Target, demethylrebeccamycin-D-glucose O-methyltransferase from Planctomycetota: MLSRVLEPEVMDDASEALAYDEMDHAGINELFVNDFLSAGVAGQFVLDIGTGTARIPVLLCERDPHCCVMAIDAAVSMLEIARLNVAVGLMEHRIQLSQGDSKQLSFHPHFFDAVLSNSVLHHIPKPEAALVEAVRVLKPGGRIFMRDLVRPDSEAKVEALVLEHAAQEPEGNQQLLRQSLFAALTLAEIRELVAPLGFPESTVQMTSDRHWTWDARKPAE

Starting minibinder, 67 residues: MELSEEEKKRLRKAFKKAAEVIAKDATDEEFEKRVPGFDEDDEPLTDEELEERRQKAKKLLEKLKKK

Modelled complex:
């Protein structure tokens, strides 16, 4: 079993933010949005935690004509690019960007119909507080939909995943995937985090050879 | 490019007003009047304003990529 190797939680360099945004995440973002919408509409008020450059909010608003998104990230440099992407996507009337800390949200309880997060939790050393906050701001009956990488059992498995999924990428991008795999939670670890919040462990499932997804409805009571 | 406190207030007011609506299966003009992103006193961005801001953003992104 591999020990977790943490990354910085915040990307704080404008050139790195632009480089991140230029990486081809389109397929991953489309899978996330399509999987989320496969069970129905997004609801009216959606929170996107760790929105980065806001590619998922733009895509979501293109595919769900009624939702509005509050999109938050701790990194000002990412939000600087996000603002431009939202404007390019013609979604400034539907997406609100805000700097925020996922571990201490400024929103009232029970406000959002859905809370989304993609590829964020592995950046957080102790993600428990972020999950507590996500559940707090979500309406009873509202939907949580979070996805991130799974930490493999061994370094050999990490290298196998990098070879399979990033072989055609520049070496720097390969190293980013490797680092993210070492920083990720295991399936068991994320299941142990959601159970005390009142969600069955079965709401967290593997949804690819390297991703877990937490897809659940907040208990009505 | 942090959002201003006024922009945050406007969206929060829009979300608050929409949260007071029973959200499931709203089917009429009342639902559309509560689109988040502005309050009742603010006019929504027009298609012309949105396009103007889109073109400006595209130019800024192009400049950033050339560096």
């Amino acid at each position: 079993m591999l020990s977790r190797v943490l990354e910085p939680e915040v990307m704080d360099d404008a050139s790195e933010a632009l480089a991140y945004d230029e990486m081809d995440h389109a397929g991953i973002n489309e899978l996330f949005v399509n999987d989320f919408l496969s069970a129905g509409v997004a609801g009216q008020f959606v929170l996107d935690i760790g929105t980065g450059t806001a590619r998922i909010p733009v895509l979501l608003c293109e595919r769900d004509p009624h939702c509005c998104v509050m999109a938050i990230d701790a990194a000002v440099s990412m939000l600087e690019i996000a603002r431009l992407n939202v404007a390019v996507g013609l979604m400034e009337h539907r997406i609100q960007l805000s700097q925020g800390d996922s571990k201490q949200l400024s929103f009232h309880p029970h406000f959002f119909d859905a809370v989304l997060s993609n590829s964020v939790l592995h950046h957080i050393p102790k993600p428990e507080a972020a999950l507590v906050e996500a559940v707090r701001v979500l309406k009873p009956g509202g939907r949580i939909f979070m996805r991130d990488l799974v930490r493999p059992d061994s370094e050999a498995k990490v290298e196998a995943l990098v070879l399979e999924h990033a072989a055609q990428e520049p070496e720097g991008n390969q190293q980013l995937l490797r680092q993210s795999l070492f920083a990720a939670l295991t399936l068991a670890e994320i299941r142990e985090l959601v159970a005390p919040l009142g969600f069955p462990e079965s709401t967290v499932q593997m949804t690819s050879d390297r991703h877990w997804t937490w897809d659940a409805r907040k208990p009505a009571e | 490019m942090e959002l201003s406190e006024e922009e945050k207030k406007r969206l929060r007011k829009a979300f608050k007003k929409a949260a007071e609506v029973i959200a499931k299966d709203a089917t009429d003009e009342e639902f559309e009047k509560r689109v988040p992103g502005f309050d009742e006193d603010d006019e929504p961005l027009t298609d012309e304003e949105l396009e103007e801001r889109r073109q400006k953003a595209k130019k800024l992104l192009e400049k950033l990529k050339k560096k």

The site combines a largely hydrophobic patch on and beside the target's strands (F45, C68, V69, M70, F111) with a helix bearing L84 and V88 and a loop bearing L90 and E92. The binder initially meets the patch mainly through F15 of helix 1, while its helix 3 lies against the target's helix and loop.

All structures and outcomes here are computed predictions, untested by experiment. Each trial changes the parent sequence, the best binder so far, and only changes from an improved variant are carried forward.

## Trial 1: M1K/F15K/P36F

Binder F15 covers the hydrophobic patch, loop residue P36 touches target F45, and terminal M1 has no steady partner. Predicted binding is weaker. The variant cannot be placed reliably, possibly because a charged lysine suits the patch poorly.

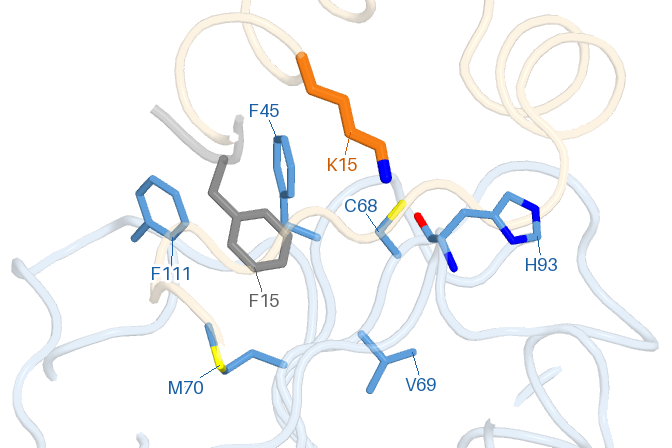
F15K overlaid on the parent's pose near target F45, C68, V69 and M70, with the old side chain gray, the new one orange and target residues blue. Dashes in these pictures mark polar contacts in a single prediction; the discussion ignores those that don't recur across predictions.

## Trial 2: E2K/R34Y

Neither E2, near the binder's N-terminus, nor R34 in helix 2 has a lasting contact. The pair is predicted to be neutral. In a shifted pose, Y34 rests against target L79 and L97 and its backbone hydrogen-bonds to Q96, without evident net benefit.

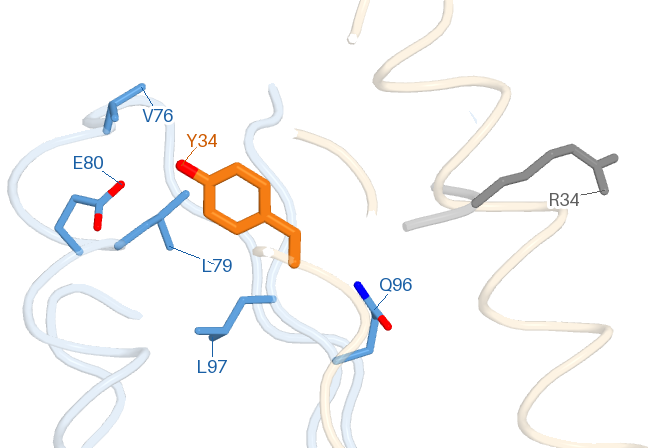
R34Y near target L79, Q96 and L97, with the parent overlaid on the new pose.

## Trial 3: L3H/P36Y/L61N

In the binder's loops, L3 has no steady partner and P36 touches target F45; L61 in helix 3 meets target L84. The predicted effect is negative. No dependable pose emerges, so contacts cannot identify the cause.

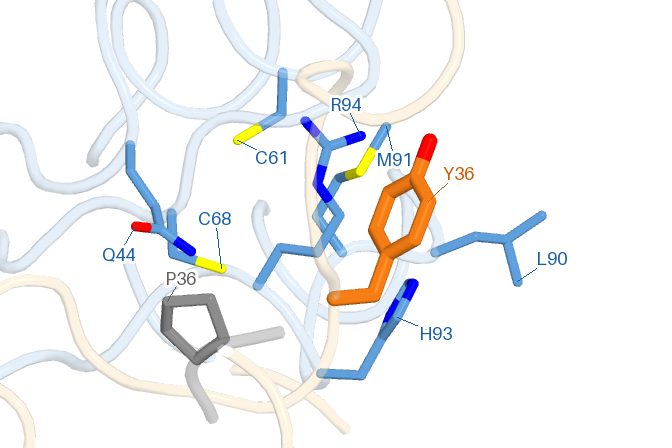
P36Y overlaid on the parent's pose near target C68, H93 and R94.

## Trial 4: L11N/A14M

In binder helix 1, L11 lacks a stable contact and A14 only grazes target F45. The modelled interaction gets stronger, and both changes enter the parent sequence. The pose shifts, with N11 against target C68 and M14 against F45, while binder F15 trades target F111 for R94. Methionine's reach toward the aromatic ring may help, though neither change is tested alone.

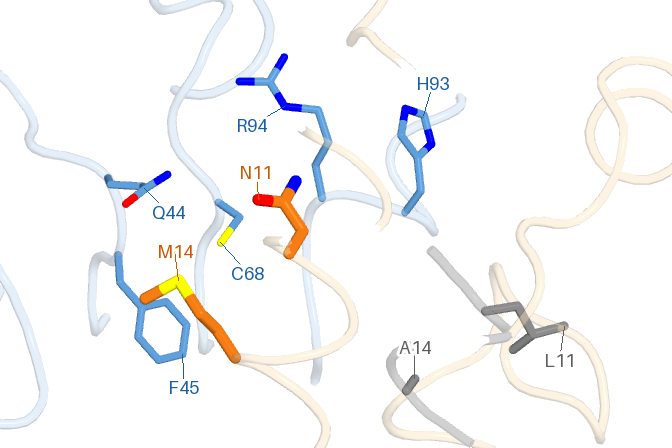
L11N/A14M near target F45 and C68, with the parent overlaid on the new pose.

## Trial 5: P36F

Binder P36 now lies against target E92. Replacing it is predicted to improve binding, and F36 is kept. It contacts target V76, L79 and L97, and its backbone hydrogen-bonds to Q96 and the L97 backbone. Nearby, binder R34 gains hydrogen bonds to target S98, Q99 and S106. Phenylalanine probably covers hydrophobic surface while supplying the backbone NH that proline lacks, helping the loop pair with the strand.

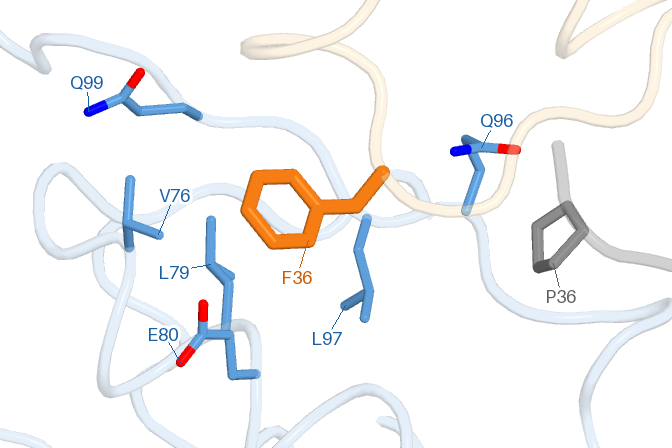
P36F near target V76, L79 and L97, with the parent overlaid on the new pose.

## Trial 6: V21P

V21 in binder helix 1 touches target S106, F107 and H108. The change is predicted to be deleterious. P21 retains only H108, and binder E7 and N11 lose hydrogen bonds. Despite some new packing elsewhere, proline may disturb how the helix sits.

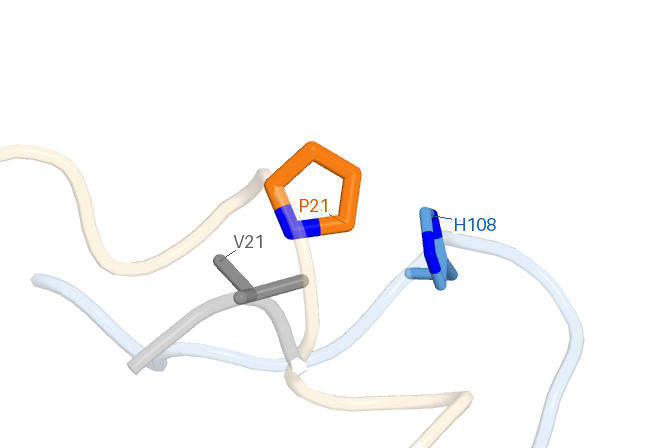
V21P beside target H108, with the parent overlaid on the new pose.

## Trial 7: E7N/A18Y

In helix 1, E7 hydrogen-bonds to target H66, and A18 nestles among target F45, F107 and F111. Predicted binding is much weaker. N7 loses the bond. Y18 reaches target F45, M70, F111 and F112, but binder F15, K17 and P21's predecessor V21 lose contacts, suggesting that the large ring crowds the helix.

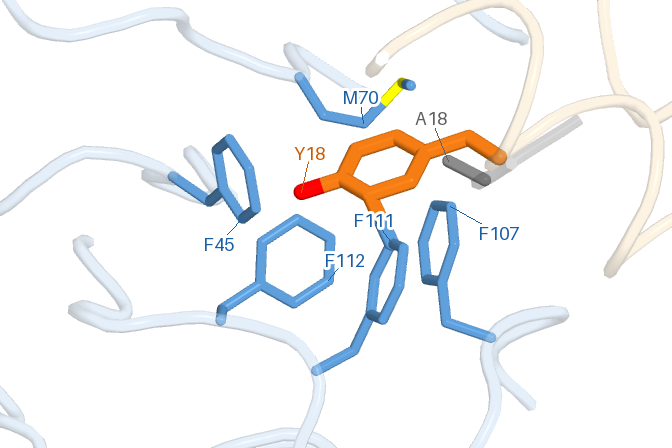
A18Y among target F45, M70, F107, F111 and F112.

## Trial 8: F15Y/F36L/R53K

Binder F15 spans the target's strands, F36 contacts target V76, L79 and L97, and R53 in helix 3 forms a salt bridge with target E92. The predicted effect is strongly negative. With no reliable pose, the cause is uncertain, although these conservative changes may unsettle several anchors at once.

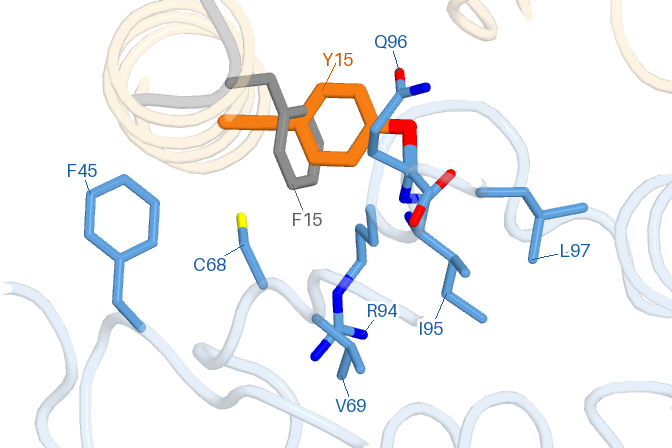
F15Y near target F45, C68, V69 and Q96.

## Trial 9: N11H/M14Y/P44N

Binder N11 touches target C68 and hydrogen-bonds to the H93 backbone, M14 meets target F45, and loop residue P44 brushes H93. The modelled interaction gets much weaker. None of the replacements holds a steady contact, perhaps because the rings at 11 and 14 do not fit beneath helix 1.

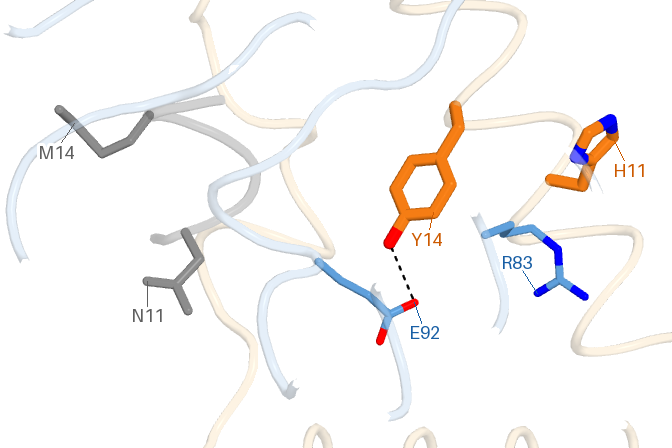
N11H/M14Y with target R83 and E92, with the parent overlaid on the new pose.

## Trial 10: M14L/V35I/R53F

Binder M14 meets target F45, loop residue V35 skims target Q96 to S98, and R53 pairs with target E92. The changes are predicted to impair binding severely. L14 and I35 keep similar contacts, whereas F53 moves to target R83 and A87. Losing the original salt bridge may matter, even though binder R54 takes over E92, leaving target V88.

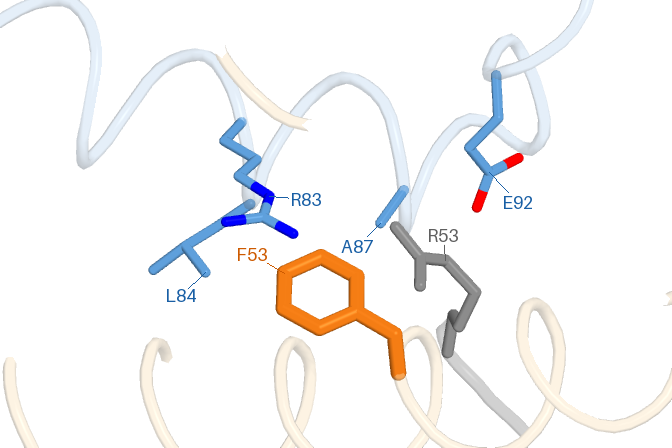
R53F near target R83, L84, A87 and E92.

## Trial 11: M1F/F15Y/A18T

Binder M1 has no regular partner, F15 lies across the target's strands, and A18 faces target F45, F107 and F111. Predicted binding is far weaker. The binder shifts, putting F1 on target A14, Y15 on target S98 and T18 on target M70. Added bulk and polarity may dislodge helix 1 from the patch.

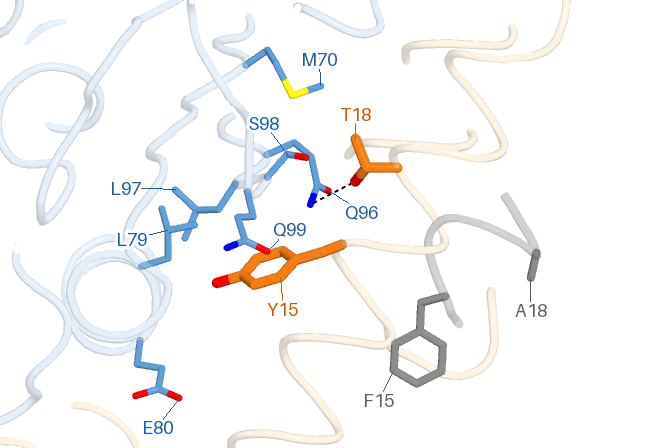
F15Y/A18T near target M70 and S98, with the parent overlaid on the new pose.

## Trial 12: A19L/V21P/R34F

A19 in helix 1 has no steady contact, V21 touches target S106 to H108, and R34 hydrogen-bonds to target S98, Q99 and S106. The combination is predicted to be beneficial and becomes the parent sequence. L19 reaches target M70 and Q96, while P21 touches S106 and H108. F34 keeps the backbone bonds and leans on Q99. Since V21P alone is unfavorable in trial 6, the gain probably comes from added packing at 19, 34 or both.

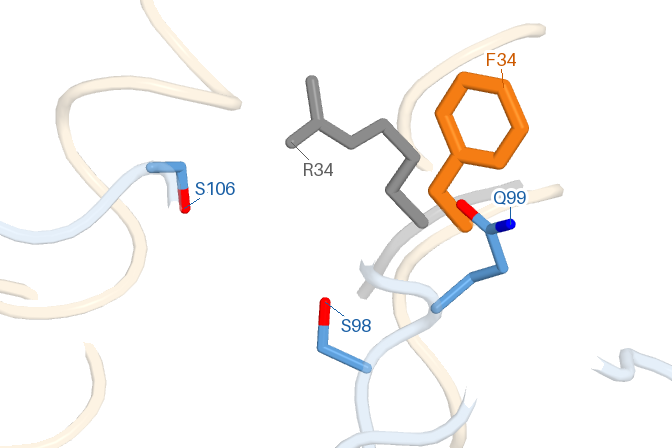
R34F near target S98, Q99 and S106.

## Trial 13: L19A

Binder L19 rests on target M70 and Q96. Restoring alanine is predicted to impair binding. A19 merely brushes target S106, and binder F34 loses its backbone bonds. This isolated change supports a role for leucine, probably in filling space and steadying neighboring contacts.

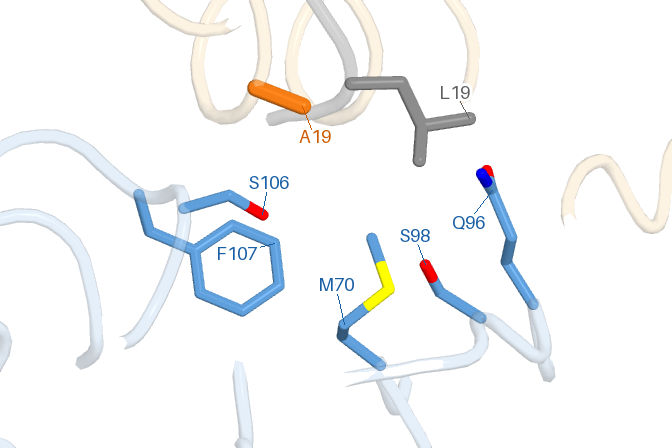
L19A near target M70, Q96 and S106.

## Trial 14: M14G/R53Y/R54M

Binder M14 and R53 engage target F45 and E92, respectively. R54 in helix 3 lies along target A87, V88 and L90, hydrogen-bonding to the V88 backbone. The predicted effect is negative. G14 and Y53 make only glancing contacts, and M54 keeps the packing without the bond. Any of these losses could contribute.

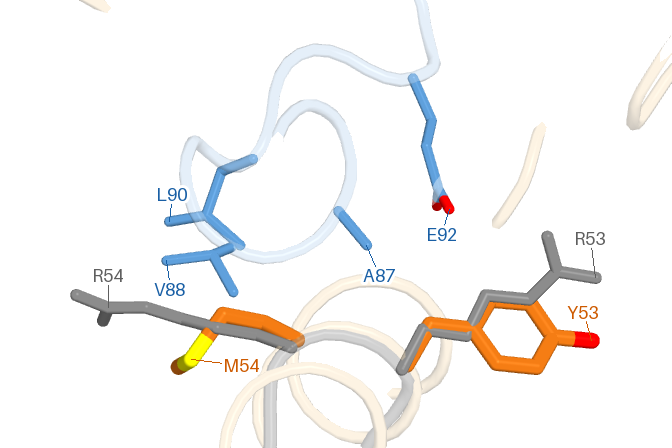
R53Y/R54M near target A87, V88, L90 and E92.

## Trial 15: F15Y/L19S/V35N

Binder F15 covers the target's strands, L19 meets target M70 and Q96, and V35 skims target Q96 to S98. The set is predicted to be strongly deleterious. Y15 hydrogen-bonds to the backbone of target V69 and R94, and N35 to Q96, but S19 scarcely reaches the target and binder F34 loses its backbone bonds. The new polar contacts apparently fail to repay these losses.

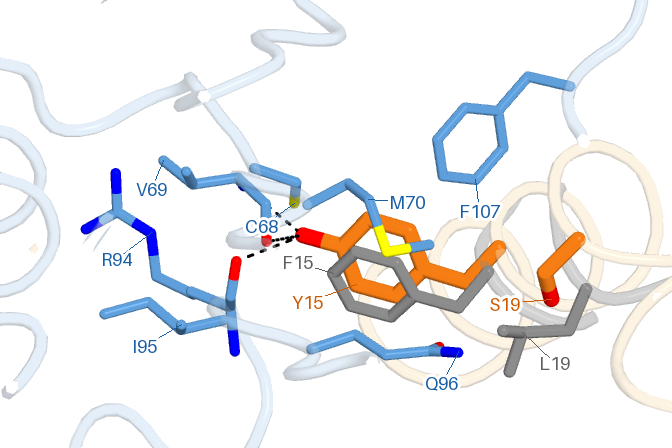
F15Y/L19S near target V69, M70, R94 and Q96.

## Trial 16: M14A/K17E

In helix 1, M14 touches target F45 and K17 touches target F111. The modelled interaction gets weaker. In a shifted pose, A14 still meets F45, but E17 only grazes target H108 and binder F15 loses target R94 and I95. The longer side chains may seat the helix better.

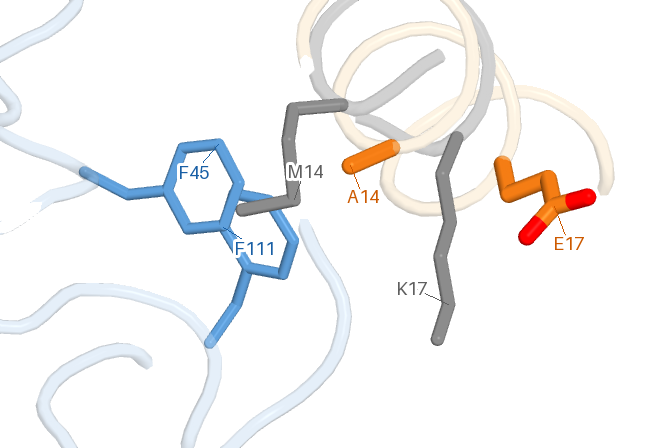
M14A/K17E near target F45 and F111.

## Trial 17: E20R/L61V

E20 in helix 1 lightly touches target H108, and L61 in helix 3 meets target L84. Predicted binding is much weaker. R20 has no steady partner, V61 still meets L84, and binder P21 loses target S106. These small differences do not explain so large an effect.

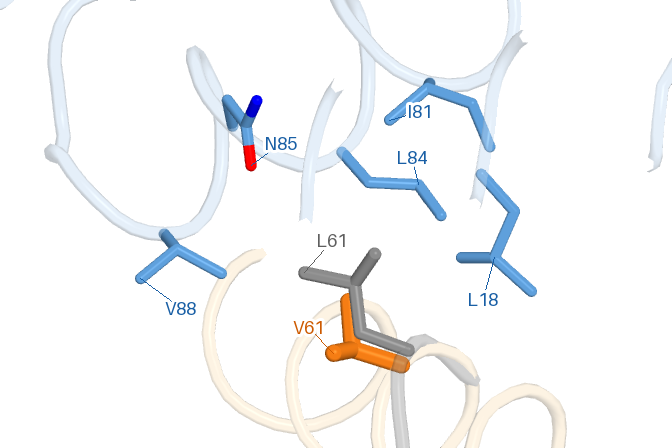
L61V near target I81, L84, N85 and V88.

## What the target wants

The best design comes from trial 12 and carries L11N/A14M/A19L/V21P/R34F/P36F. Its predicted binding is far stronger than that of the start, and its interface is modelled with confidence.

Final sequence: MELSEEEKKRNRKMFKKALEPIAKDATDEEFEKFVFGFDEDDEPLTDEELEERRQKAKKLLEKLKKK

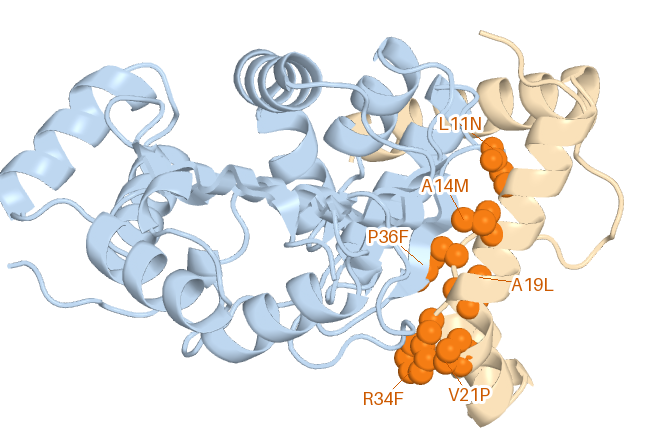
The final complex, with the target pale blue, the binder pale orange and side chains that differ from the start as orange spheres.

The predictions favor a hydrophobic face on binder helix 1: phenylalanine at 15 across the strands, methionine at 14 against target F45, a small alanine at 18 among the aromatic rings, and leucine at 19 over target M70. N11 adds a hydrogen bond at the edge. They also favor phenylalanine at 36, with the backbone at 34 and 36 bonded along target Q96 to Q99. On helix 3, they favor arginines at 53 and 54, for target E92 and the V88 backbone, and leucine at 61 against target L84.

Single changes support F36 and L19; the other preferences are inferred from contacts and combined changes. On that evidence, the predictions disfavor charge or a hydroxyl at 15, bulk at 18, short side chains at 19, replacement of the arginines at 53 and 54, and proline at 21 introduced on its own.